# Design review: a minibinder against a Methylobacteriaceae N-acetyltransferase

The surface that the binder covered on this Methylobacteriaceae N-acetyltransferase was a largely nonpolar patch of strands and loops, rich in leucine, isoleucine and proline and bordered by arginines. The binder was a helical miniprotein of 72 residues.

Target sequence: MELSDLVRLTERHELSAFDAGTADLDGQSAWLREHGLANDRRGLTRVFVATYAGTMRAAAFFGLAPGIVARDSLPRRLRPHGTPLVIPGILIARLAVDRTLQGQGIGRDLTLAAIGRALRAQEHVGGALVIVDAAGEKAQRLYAHHRFTPVTNITSGTTRMVLPMSMADELMRLP

Starting binder sequence: MNEEEIKKGADEIEALIKKLNKENGQDDKVAQYFKEHLELVRKIRKYLKEKDYEKAEEILEFLIKYYKEILQ

This is the structural model for those sequences.
């Protein structure tokens, strides 16, 4: 099954059948269907969708939102001398692939695309981070594959991971 | 900024963050980050109590600039 390029969510996208299945730990499918467009238009989360080729049916998506982290929440290696007390970032607030497409490496490709979009959104602010709160070991391995590093636990099983924008830029240059 | 200006700015930015949190409450991921941003406002007040006006002002000025940028 081939997918379209990622584009901003529009009212023409067909969302009703989107179902991330057992990978949907935080209600991502219901959120996309019920709140995605309104949030993209009036909220802080910008939503990007890939569709099944030749259709407007949603197959994968991610959401980006602004974030801020306190310096004292970061490990020492990520706060060299001169690091400000607060650091702007871009949160990958949501990321999901339809259950029919799981197990094919699409989650890895989607994550890289989200990093690229986050990098463009933050190109005006130096020293920024891409931020995710990864629920469970599978999600943590996915983000670690893309060079995110753990910085703190948010809750049991959920770990905040960050990727410096300089590293994100390096990732986008790789073939 | 003096102490009174920092207090007023903290109250204003807190009100803004709470308004945005209420408007975005269906998005629990973003709501979590707004709660953490409110913790930064509490840090401003902590530094004011400790008379560390430089740190209080640093956080406040950052939050004002940051939220102005994301709301444009």
């Amino acid at each position: 099954m081939e997918l379209s390029d990622l584009v901003r969510l529009t009212e023409r996208h067909e969302l009703s059948a989107f179902d991330a299945g057992t990978a949907d730990l935080d209600g991502q499918s219901a959120w996309l269907r019920e709140h995605g467009l309104a949030n993209d238009r009036r909220g802080l989360t910008r939503v990007f969708v890939a569709t099944y080729a030749g259709t407007m049916r949603a197959a994968a998506f991610f959401g980006l939102a602004p974030g801020i982290v306190a310096r004292d929440s970061l490990p020492r290696r990520l706060r060299p001398h001169g690091t400000p007390l607060v650091i702007p970032g871009i949160l990958i607030a949501r990321l999901a692939v339809d259950r029919t497409l799981q197990g094919q490496g699409i989650g890895r490709d989607l994550t890289l695309a989200a990093i690229g979009r986050a990098l463009r959104a933050q190109e005006h602010v130096g020293g920024a981070l891409v931020i995710v709160d990864a629920a469970g070991e599978k999600a943590q391995r996915l983000y670690a594959h893309h060079r995110f590093t753990p910085v703190t636990n948010i809750t049991s099983g959920t770990t905040r991971m960050v990727l410096p924008m300089s590293m994100a830029d390096e990732l986008m240059r790789l073939p | 900024m003096n102490e009174e200006e920092i207090k007023k700015g903290a109250d204003e930015i807190e009100a803004l963050i709470k308004k945005l949190n209420k408007e975005n409450g269906q998005d629990d991921k973003v709501a979590q980050y707004f709660k953490e941003h409110l913790e930064l406002v509490r840090k401003i007040r902590k530094y004011l109590k400790e008379k560390d006006y430089e740190k209080a002002e640093e956080i406040l000025e950052f939050l004002i600039k940051y939220y102005k940028e994301i709301l444009q």

At the start, the binder's second helix laid Val30 and Phe34 against target Leu44, and His37 and Leu40 against target Ile68. Its third helix covered the target stretch from Leu85 to Pro88. Binder Asp27 and Asp28 formed salt bridges with target Arg94, as did binder Glu36 with target Arg160.

All structures and outcomes described here were predicted by computation, and none was measured in an experiment. Each step made one or more changes to the incumbent, the best binder up to that point.

## 1. Glutamate 36 to tyrosine

Binder Glu36, on the second helix, was paired with target Arg160 before it became tyrosine. Predicted affinity fell sharply, and the starting design stayed the incumbent. The variant could not be placed reliably on the target, so its contacts were unknown. Exchanging a negative charge for a bulky neutral ring probably suited this spot beside an arginine poorly.

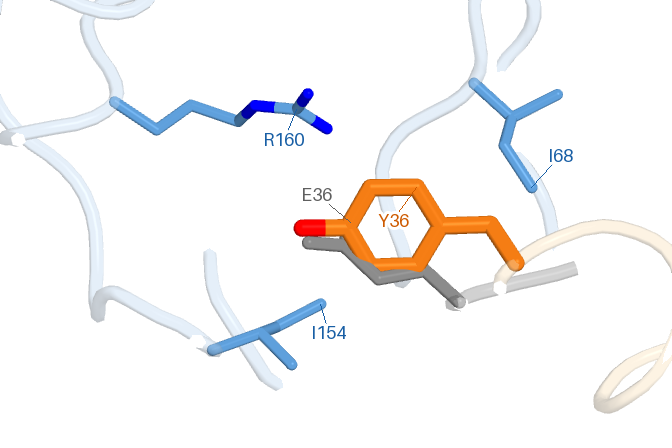
Glutamate 36 to tyrosine near target Ile68, Ile154 and Arg160, with the old side chain gray, the new one orange and target residues blue. Only one of the repeated predictions is pictured each time, with dashes for its possible hydrogen bonds; the text counts only contacts that most of the models share.

## 2. Glutamate 58 to phenylalanine, isoleucine 70 to leucine

On the binder's third helix, Glu58 lay against target Leu85 and hydrogen-bonded to its backbone, while Ile70 touched target Pro66. The two changes were predicted to weaken binding and were dropped. No dependable binding arrangement emerged. Phenylalanine's side chain cannot make that hydrogen bond, a plausible cost, although the differently branched leucine may also have mattered.

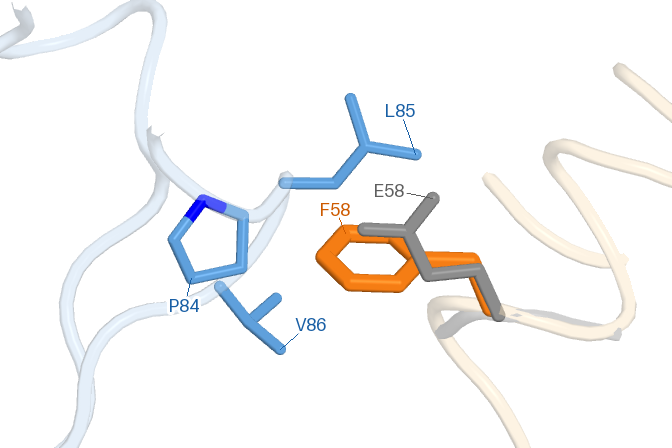
Glutamate 58 to phenylalanine beside target Pro84, Leu85 and Val86.

## 3. Tyrosine 66 to glutamate

Binder Tyr66, also on the third helix, rested on target Pro66, Ile68 and Pro88 and hydrogen-bonded to the backbone of target Gly67. With glutamate there, predicted affinity rose, and the variant became the incumbent.

The glutamate made no lasting contact, and the binder shifted. Its Asp27 gave up a hydrogen bond to target Thr45 for one to Trp31 and settled against target Asn39. Binder Tyr33 reached target Pro66, while binder Lys29 lost its salt bridge to target Asp26. Removing the large ring may have let the rest of the binder seat better.

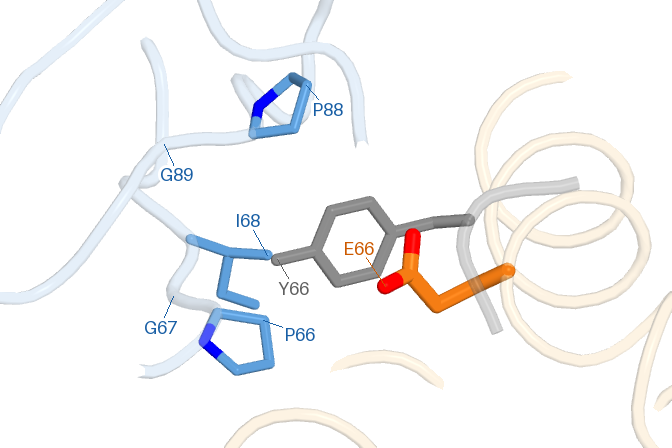
Tyrosine 66 to glutamate with target Pro66, Gly67, Ile68 and Pro88.

## 4. Aspartate 27 to leucine, valine 30 to histidine

Binder Asp27, in the loop before the second helix, hydrogen-bonded to target Trp31 and Asn39 and formed a salt bridge with target Arg94. Binder Val30 leaned on target Leu44. Replacing both was predicted to weaken binding greatly, so the incumbent stood.

Leu27 lay against target Ala38 and Arg42 instead, and His30 only grazed target Arg94. The loss of the polar network, of the nonpolar contact or of both could explain the fall.

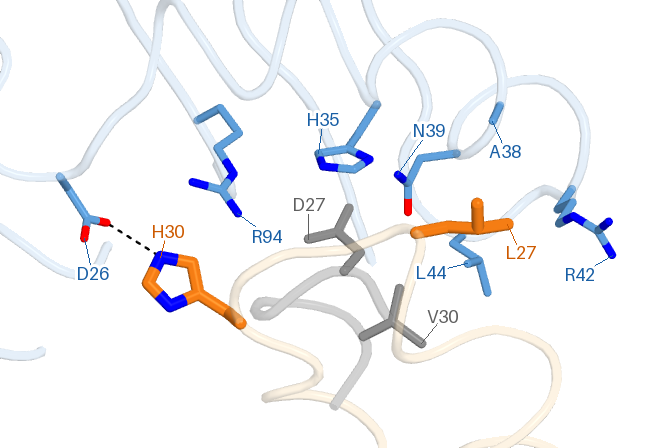
Aspartate 27 to leucine and valine 30 to histidine among target Ala38, Asn39, Arg42, Leu44 and Arg94.

## 5. Lysine 29 to isoleucine, glutamate 36 to tryptophan

In the binder's second helix, Lys29 touched target Ala93, and Glu36 now met target Ile68 as well as Arg160. A steep fall in predicted affinity followed, and neither change was kept. The binder's position became uncertain. As in step 1, a ring had displaced the acid at 36, which may have been enough, but the effect of Ile29 was not separated.

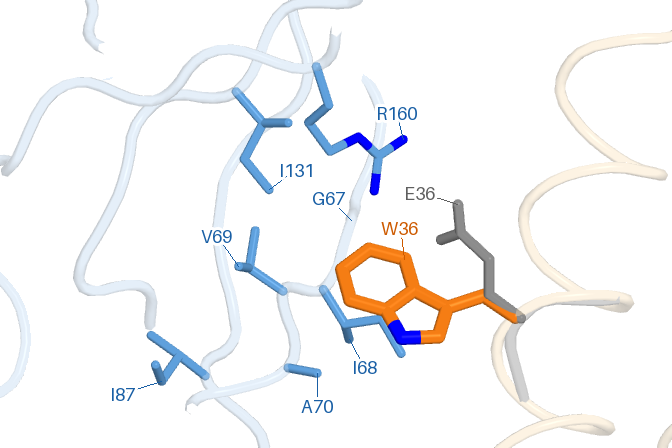
Glutamate 36 to tryptophan near target Ile68, Ile87, Ile131 and Arg160.

## 6. Valine 30 to threonine, glutamate 36 to leucine

This step put a hydroxyl where binder Val30 met target Leu44, and a nonpolar side chain where binder Glu36 met target Ile68 and Arg160. Binding was predicted to weaken markedly, and the pair was discarded. There was no trustworthy model of the complex. Leucine could not have kept the salt bridge, though the loss could not be assigned to either change alone.

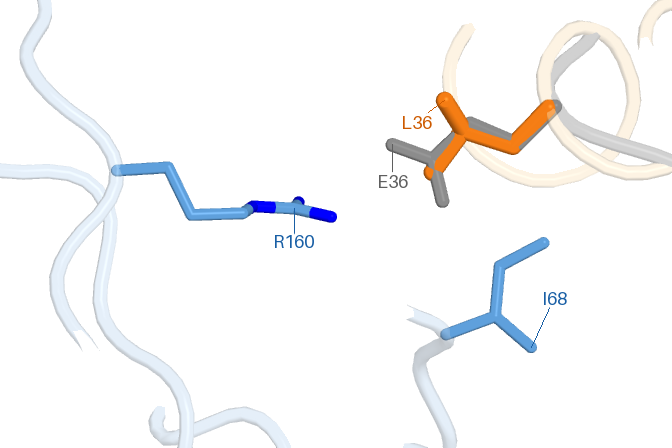
Glutamate 36 to leucine with target Ile68 and Arg160.

## 7. Glutamate 36 to tyrosine, glutamate 58 to phenylalanine

Two binder acids became aromatic: Glu36, which contacted target Ile68 and Arg160, and Glu58, which held the backbone of target Leu85. Predicted affinity fell far below that of the incumbent, which was retained. The variant found no convincing placement. This agreed with step 1, where the tyrosine alone was very costly, and so said little about position 58.

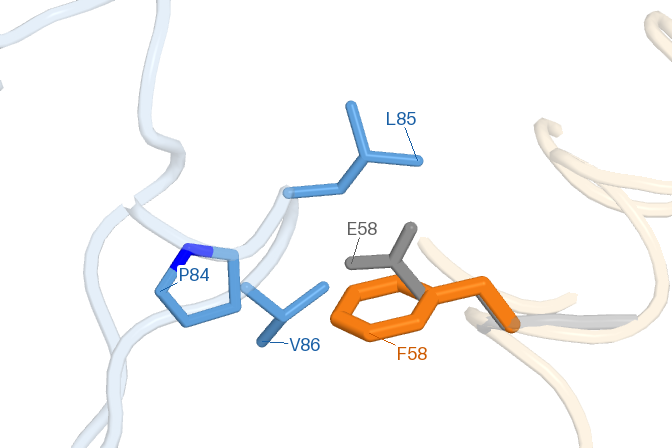
Glutamate 58 to phenylalanine next to target Pro84, Leu85 and Val86.

## 8. Valine 30 to methionine, isoleucine 59 to proline

Binder Val30 sat on target Leu44, and binder Ile59 on target Leu85. Their replacements were predicted to weaken binding severely and went no further. No contacts could be read with confidence. Proline lacks the backbone hydrogen that a helix uses for bonding and may have distorted the third helix, while the longer methionine may have crowded its site.

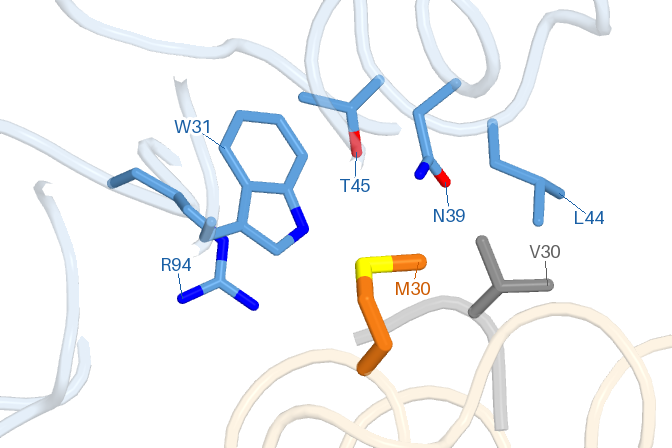
Valine 30 to methionine among target Trp31, Asn39, Leu44, Thr45 and Arg94.

## 9. Valine 30 to serine, histidine 37 to leucine

Along the binder's second helix, Val30 rested on target Leu44, while His37 only brushed target Ile68. Predicted affinity rose substantially, and both changes joined Glu66 in a new incumbent.

Ser30 stayed against target Leu44 and added a hydrogen bond to its backbone, and Leu37 made firmer contact with target Ile68. Binder Asn24 also gained a hydrogen bond to the backbone of target Arg42, and binder Tyr33 reached target Gly67. A small hydroxyl beside exposed backbone and a leucine beside an isoleucine were both plausible matches, but neither was tried alone.

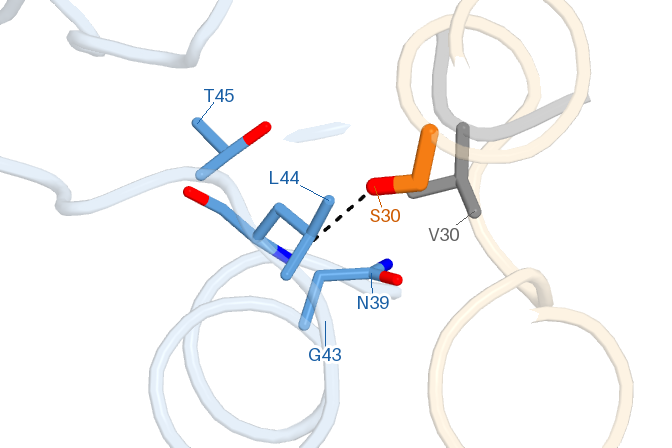
Valine 30 to serine with target Asn39, Gly43, Leu44 and Thr45.

## 10. Glutamate 36 to leucine

In this incumbent, binder Glu36 lay against target Ile68 without a steady salt bridge. Leucine in its place was predicted to weaken binding and was not adopted. It touched Ile68 too, so the contacts did not explain the difference. The acid may still have offered a looser attraction to nearby target Arg160.

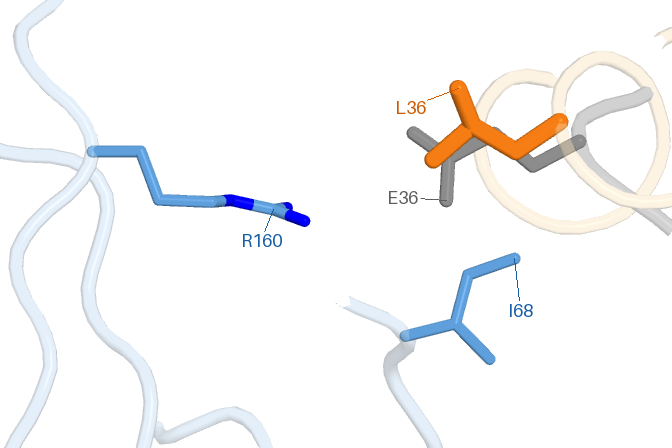
Glutamate 36 to leucine beside target Ile68 and Arg160.

## 11. Glutamate 69 to threonine

Binder Glu69, near the end of the third helix, made only glancing contact with target Val125. Threonine left predicted affinity about level, and the incumbent remained. The new side chain sat more closely against Val125, but this peripheral contact apparently added little.

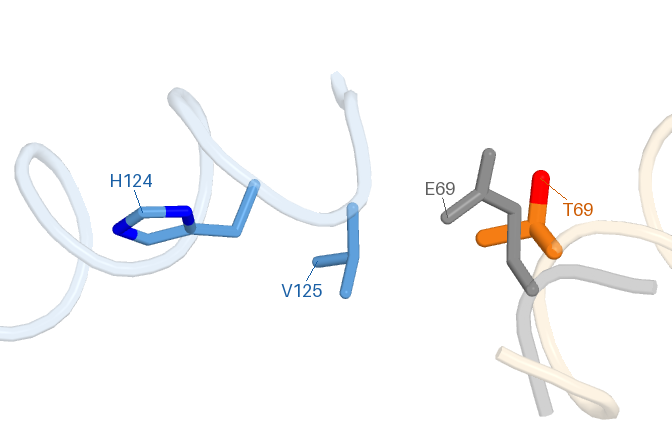
Glutamate 69 to threonine near target His124 and Val125.

## 12. Aspartate 28 to alanine, glutamate 36 to threonine

Binder Asp28 formed a salt bridge with target Arg94 from the start of the second helix, and binder Glu36 touched target Ile68. Predicted affinity fell heavily, and both changes were set aside.

Neither new residue kept a steady hold on the target, and the contacts that binder Asn24 and Tyr33 had gained in step 9 disappeared. Removing two acids probably worsened the charge match with the target's arginines, in unknown shares.

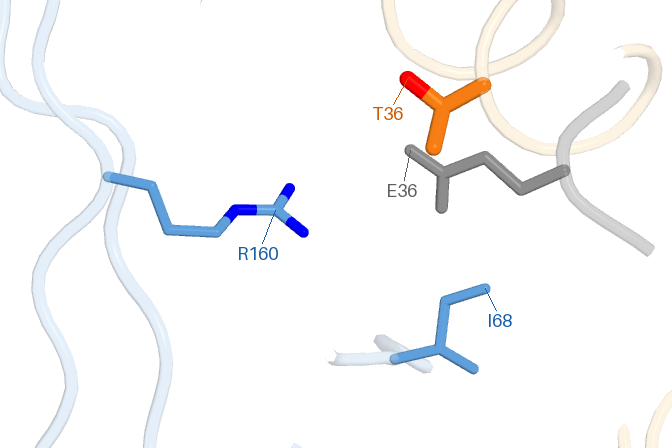
Glutamate 36 to threonine with target Ile68 and Arg160.

## 13. Glutamate 69 to isoleucine

Binder Glu69, still just skimming target Val125, became a fully nonpolar isoleucine. Predicted binding was essentially unchanged, so the glutamate stayed. Like threonine, isoleucine settled against Val125, again suggesting that closer packing there brought no net benefit.

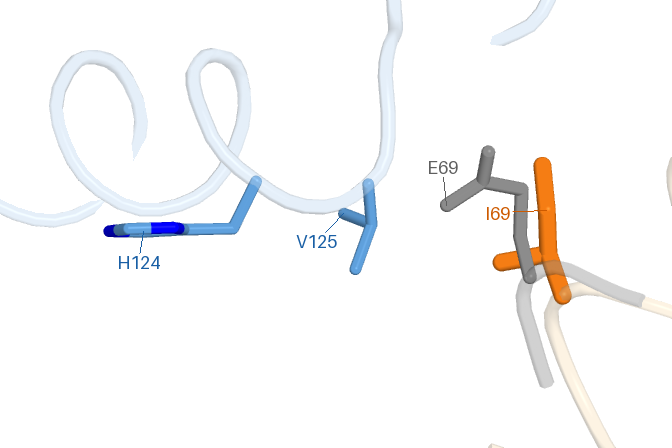
Glutamate 69 to isoleucine beside target His124 and Val125.

## 14. Serine 30 to threonine

This change added a methyl group to binder Ser30, which touched target Leu44 and hydrogen-bonded to its backbone. Predicted affinity hardly moved, and serine was retained.

Thr30 still lay against Leu44 but lacked the hydrogen bond, and binder Asn24 lost its bond to target Arg42. Neither bond therefore seemed essential. That hinted at a real contribution from Leu37 in step 9, without proving it.

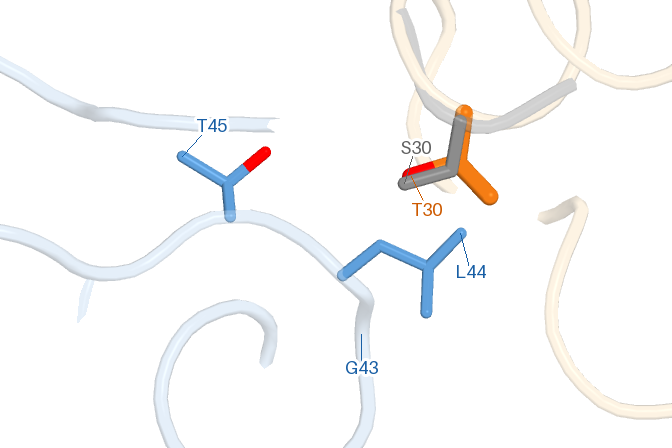
Serine 30 to threonine with target Gly43, Leu44 and Thr45.

## 15. Lysine 55 to methionine, phenylalanine 62 to valine

From the binder's third helix, Lys55 lay along target Leu85, and Phe62 nestled among target Ile68, Val86 and Pro88. The combination was predicted to weaken binding drastically and was rejected. The modelled binder had no well-defined seat. Valine was probably too short to fill the space of the ring, although an effect of Met55 could not be excluded.

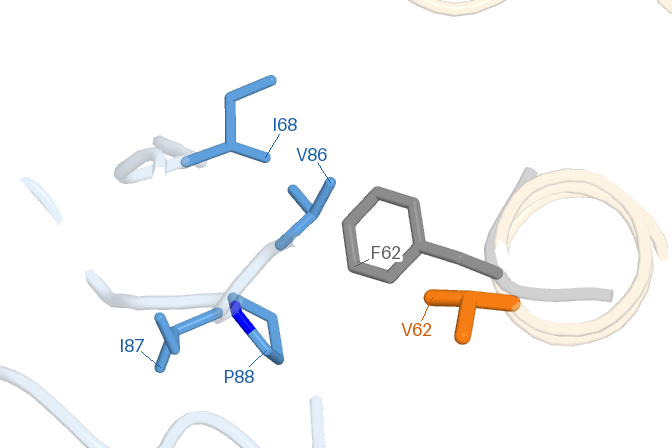
Phenylalanine 62 to valine among target Ile68, Val86, Ile87 and Pro88.

## 16. Leucine 40 to methionine, glutamate 66 to glycine

Binder Leu40 contacted target Ile68 and Val86, whereas binder Glu66 only skirted target Pro66, Gly67, Ile68 and Pro88. The result was a large fall in predicted affinity, leaving the incumbent in place.

The binder moved, with Met40 on target Gly67 and Ile68 and Gly66 scarcely reaching target Pro66 and Val125. Binder Leu20 and Lys29 gained contacts, but binder Asn24 lost its bond to target Arg42, and binder Asp27 lost its bond to target Trp31 and its packing on Asn39. Altered packing at 40, or a helix loosened by glycine, may have caused the shift.

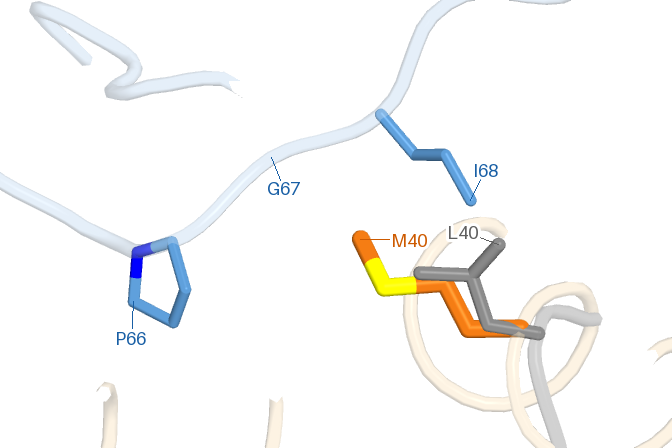
Leucine 40 to methionine near target Pro66, Gly67 and Ile68.

## 17. Tyrosine 33 to tryptophan, glutamate 69 to alanine

Binder Tyr33 spanned target Leu44, Pro66 and Gly67, while binder Glu69 lay at the fringe of target Val125. Together the changes were predicted to weaken binding by a wide margin, and neither was carried forward.

Trp33 kept target Pro66 and Gly67 but exchanged Leu44 for Ile68, which binder Leu37 no longer contacted. Binder Asn24 lost its bond to target Arg42, and Ala69 had no stable partner. Since position 69 had tolerated other changes, the larger ring was the likelier cause.

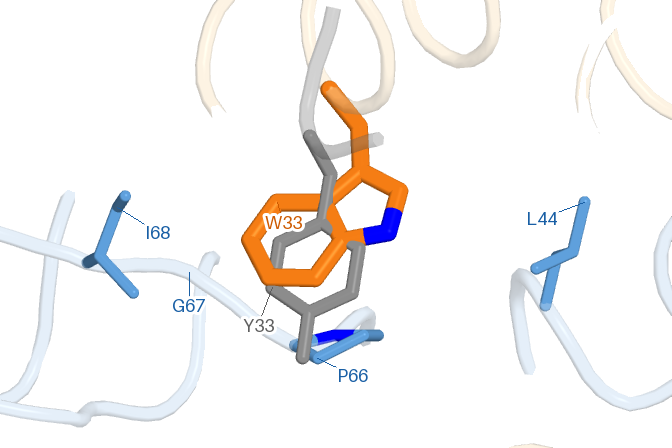
Tyrosine 33 to tryptophan with target Leu44, Pro66, Gly67 and Ile68.

## 18. Glutamine 26 to glutamate, glutamate 69 to lysine

Both binder residues made only faint contacts, Gln26 in the loop with target Asn39 and Arg42, and Glu69 with target Val125. The changes were predicted to strengthen binding, and this variant became the incumbent.

The new side chains stayed marginal, Glu26 by target Asn39 and Lys69 by target Pro88 and Gln122. Elsewhere, binder Asn24 traded its bond to target Arg42 for contact with Gly43, and binder Ile70 reached target Leu44. Binder Asp27 bonded to the backbone of target Thr45, giving up its hydrogen bond to Trp31 and salt bridge to Arg94. The redistributed charge may have favored this seating, but the direct contacts did not explain the gain.

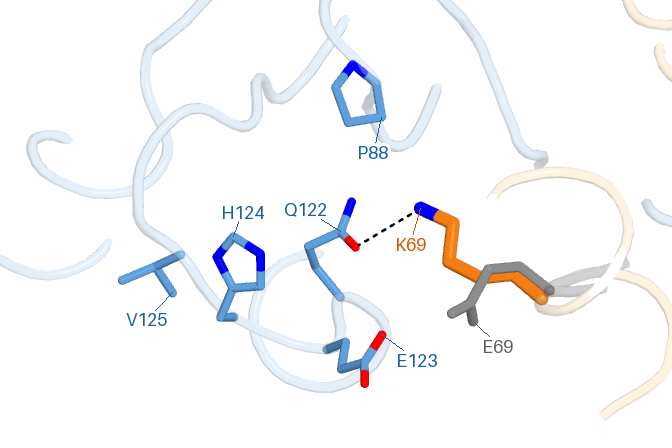
Glutamate 69 to lysine near target Pro88, Gln122, Glu123 and Val125.

## The best design

The incumbent after step 18 was the best overall, with predicted affinity far above the start. It carried glutamine 26 to glutamate, valine 30 to serine, histidine 37 to leucine, tyrosine 66 to glutamate and glutamate 69 to lysine. Its interface was modelled with confidence and again included the salt bridge from binder Glu36 to target Arg160.

Final binder sequence: MNEEEIKKGADEIEALIKKLNKENGEDDKSAQYFKELLELVRKIRKYLKEKDYEKAEEILEFLIKEYKKILQ

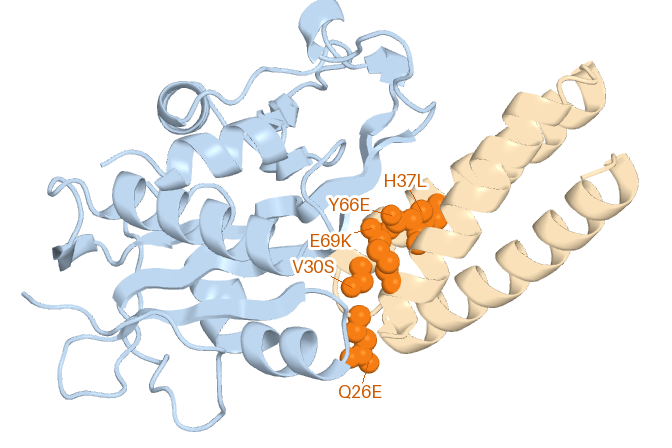
The whole final complex, with the target pale blue, the binder pale orange and side chains that differ from the start as orange spheres.

## What this target wanted from a binder

The predictions favored a nonpolar center. Binder Leu37, Leu40 and Phe62 covered target Ile68, with the phenylalanine extending across Val86 to Pro88. Binder Tyr33, Phe34 and Ile70 gathered around target Leu44, and binder Lys55, Glu58 and Ile59 around target Leu85. None of these was changed alone, so their individual weights remained uncertain.

Around that center, the predictions favored acids at binder positions 28 and 36, facing target Arg94 and Arg160, and an aspartate at 27 for the backbone of target Leu44 and Thr45. The evidence was strongest for Glu36, since every variant that replaced it lost predicted affinity. Serine and threonine served about equally at 30, and glutamate did better than tyrosine at 66 despite touching less of the target.

The predictions argued against stripping those acids and, from paired changes only, against enlarging the ring at 33, shrinking the one at 62, or putting proline or glycine into the third helix. Extra packing on target Val125 brought no predicted gain.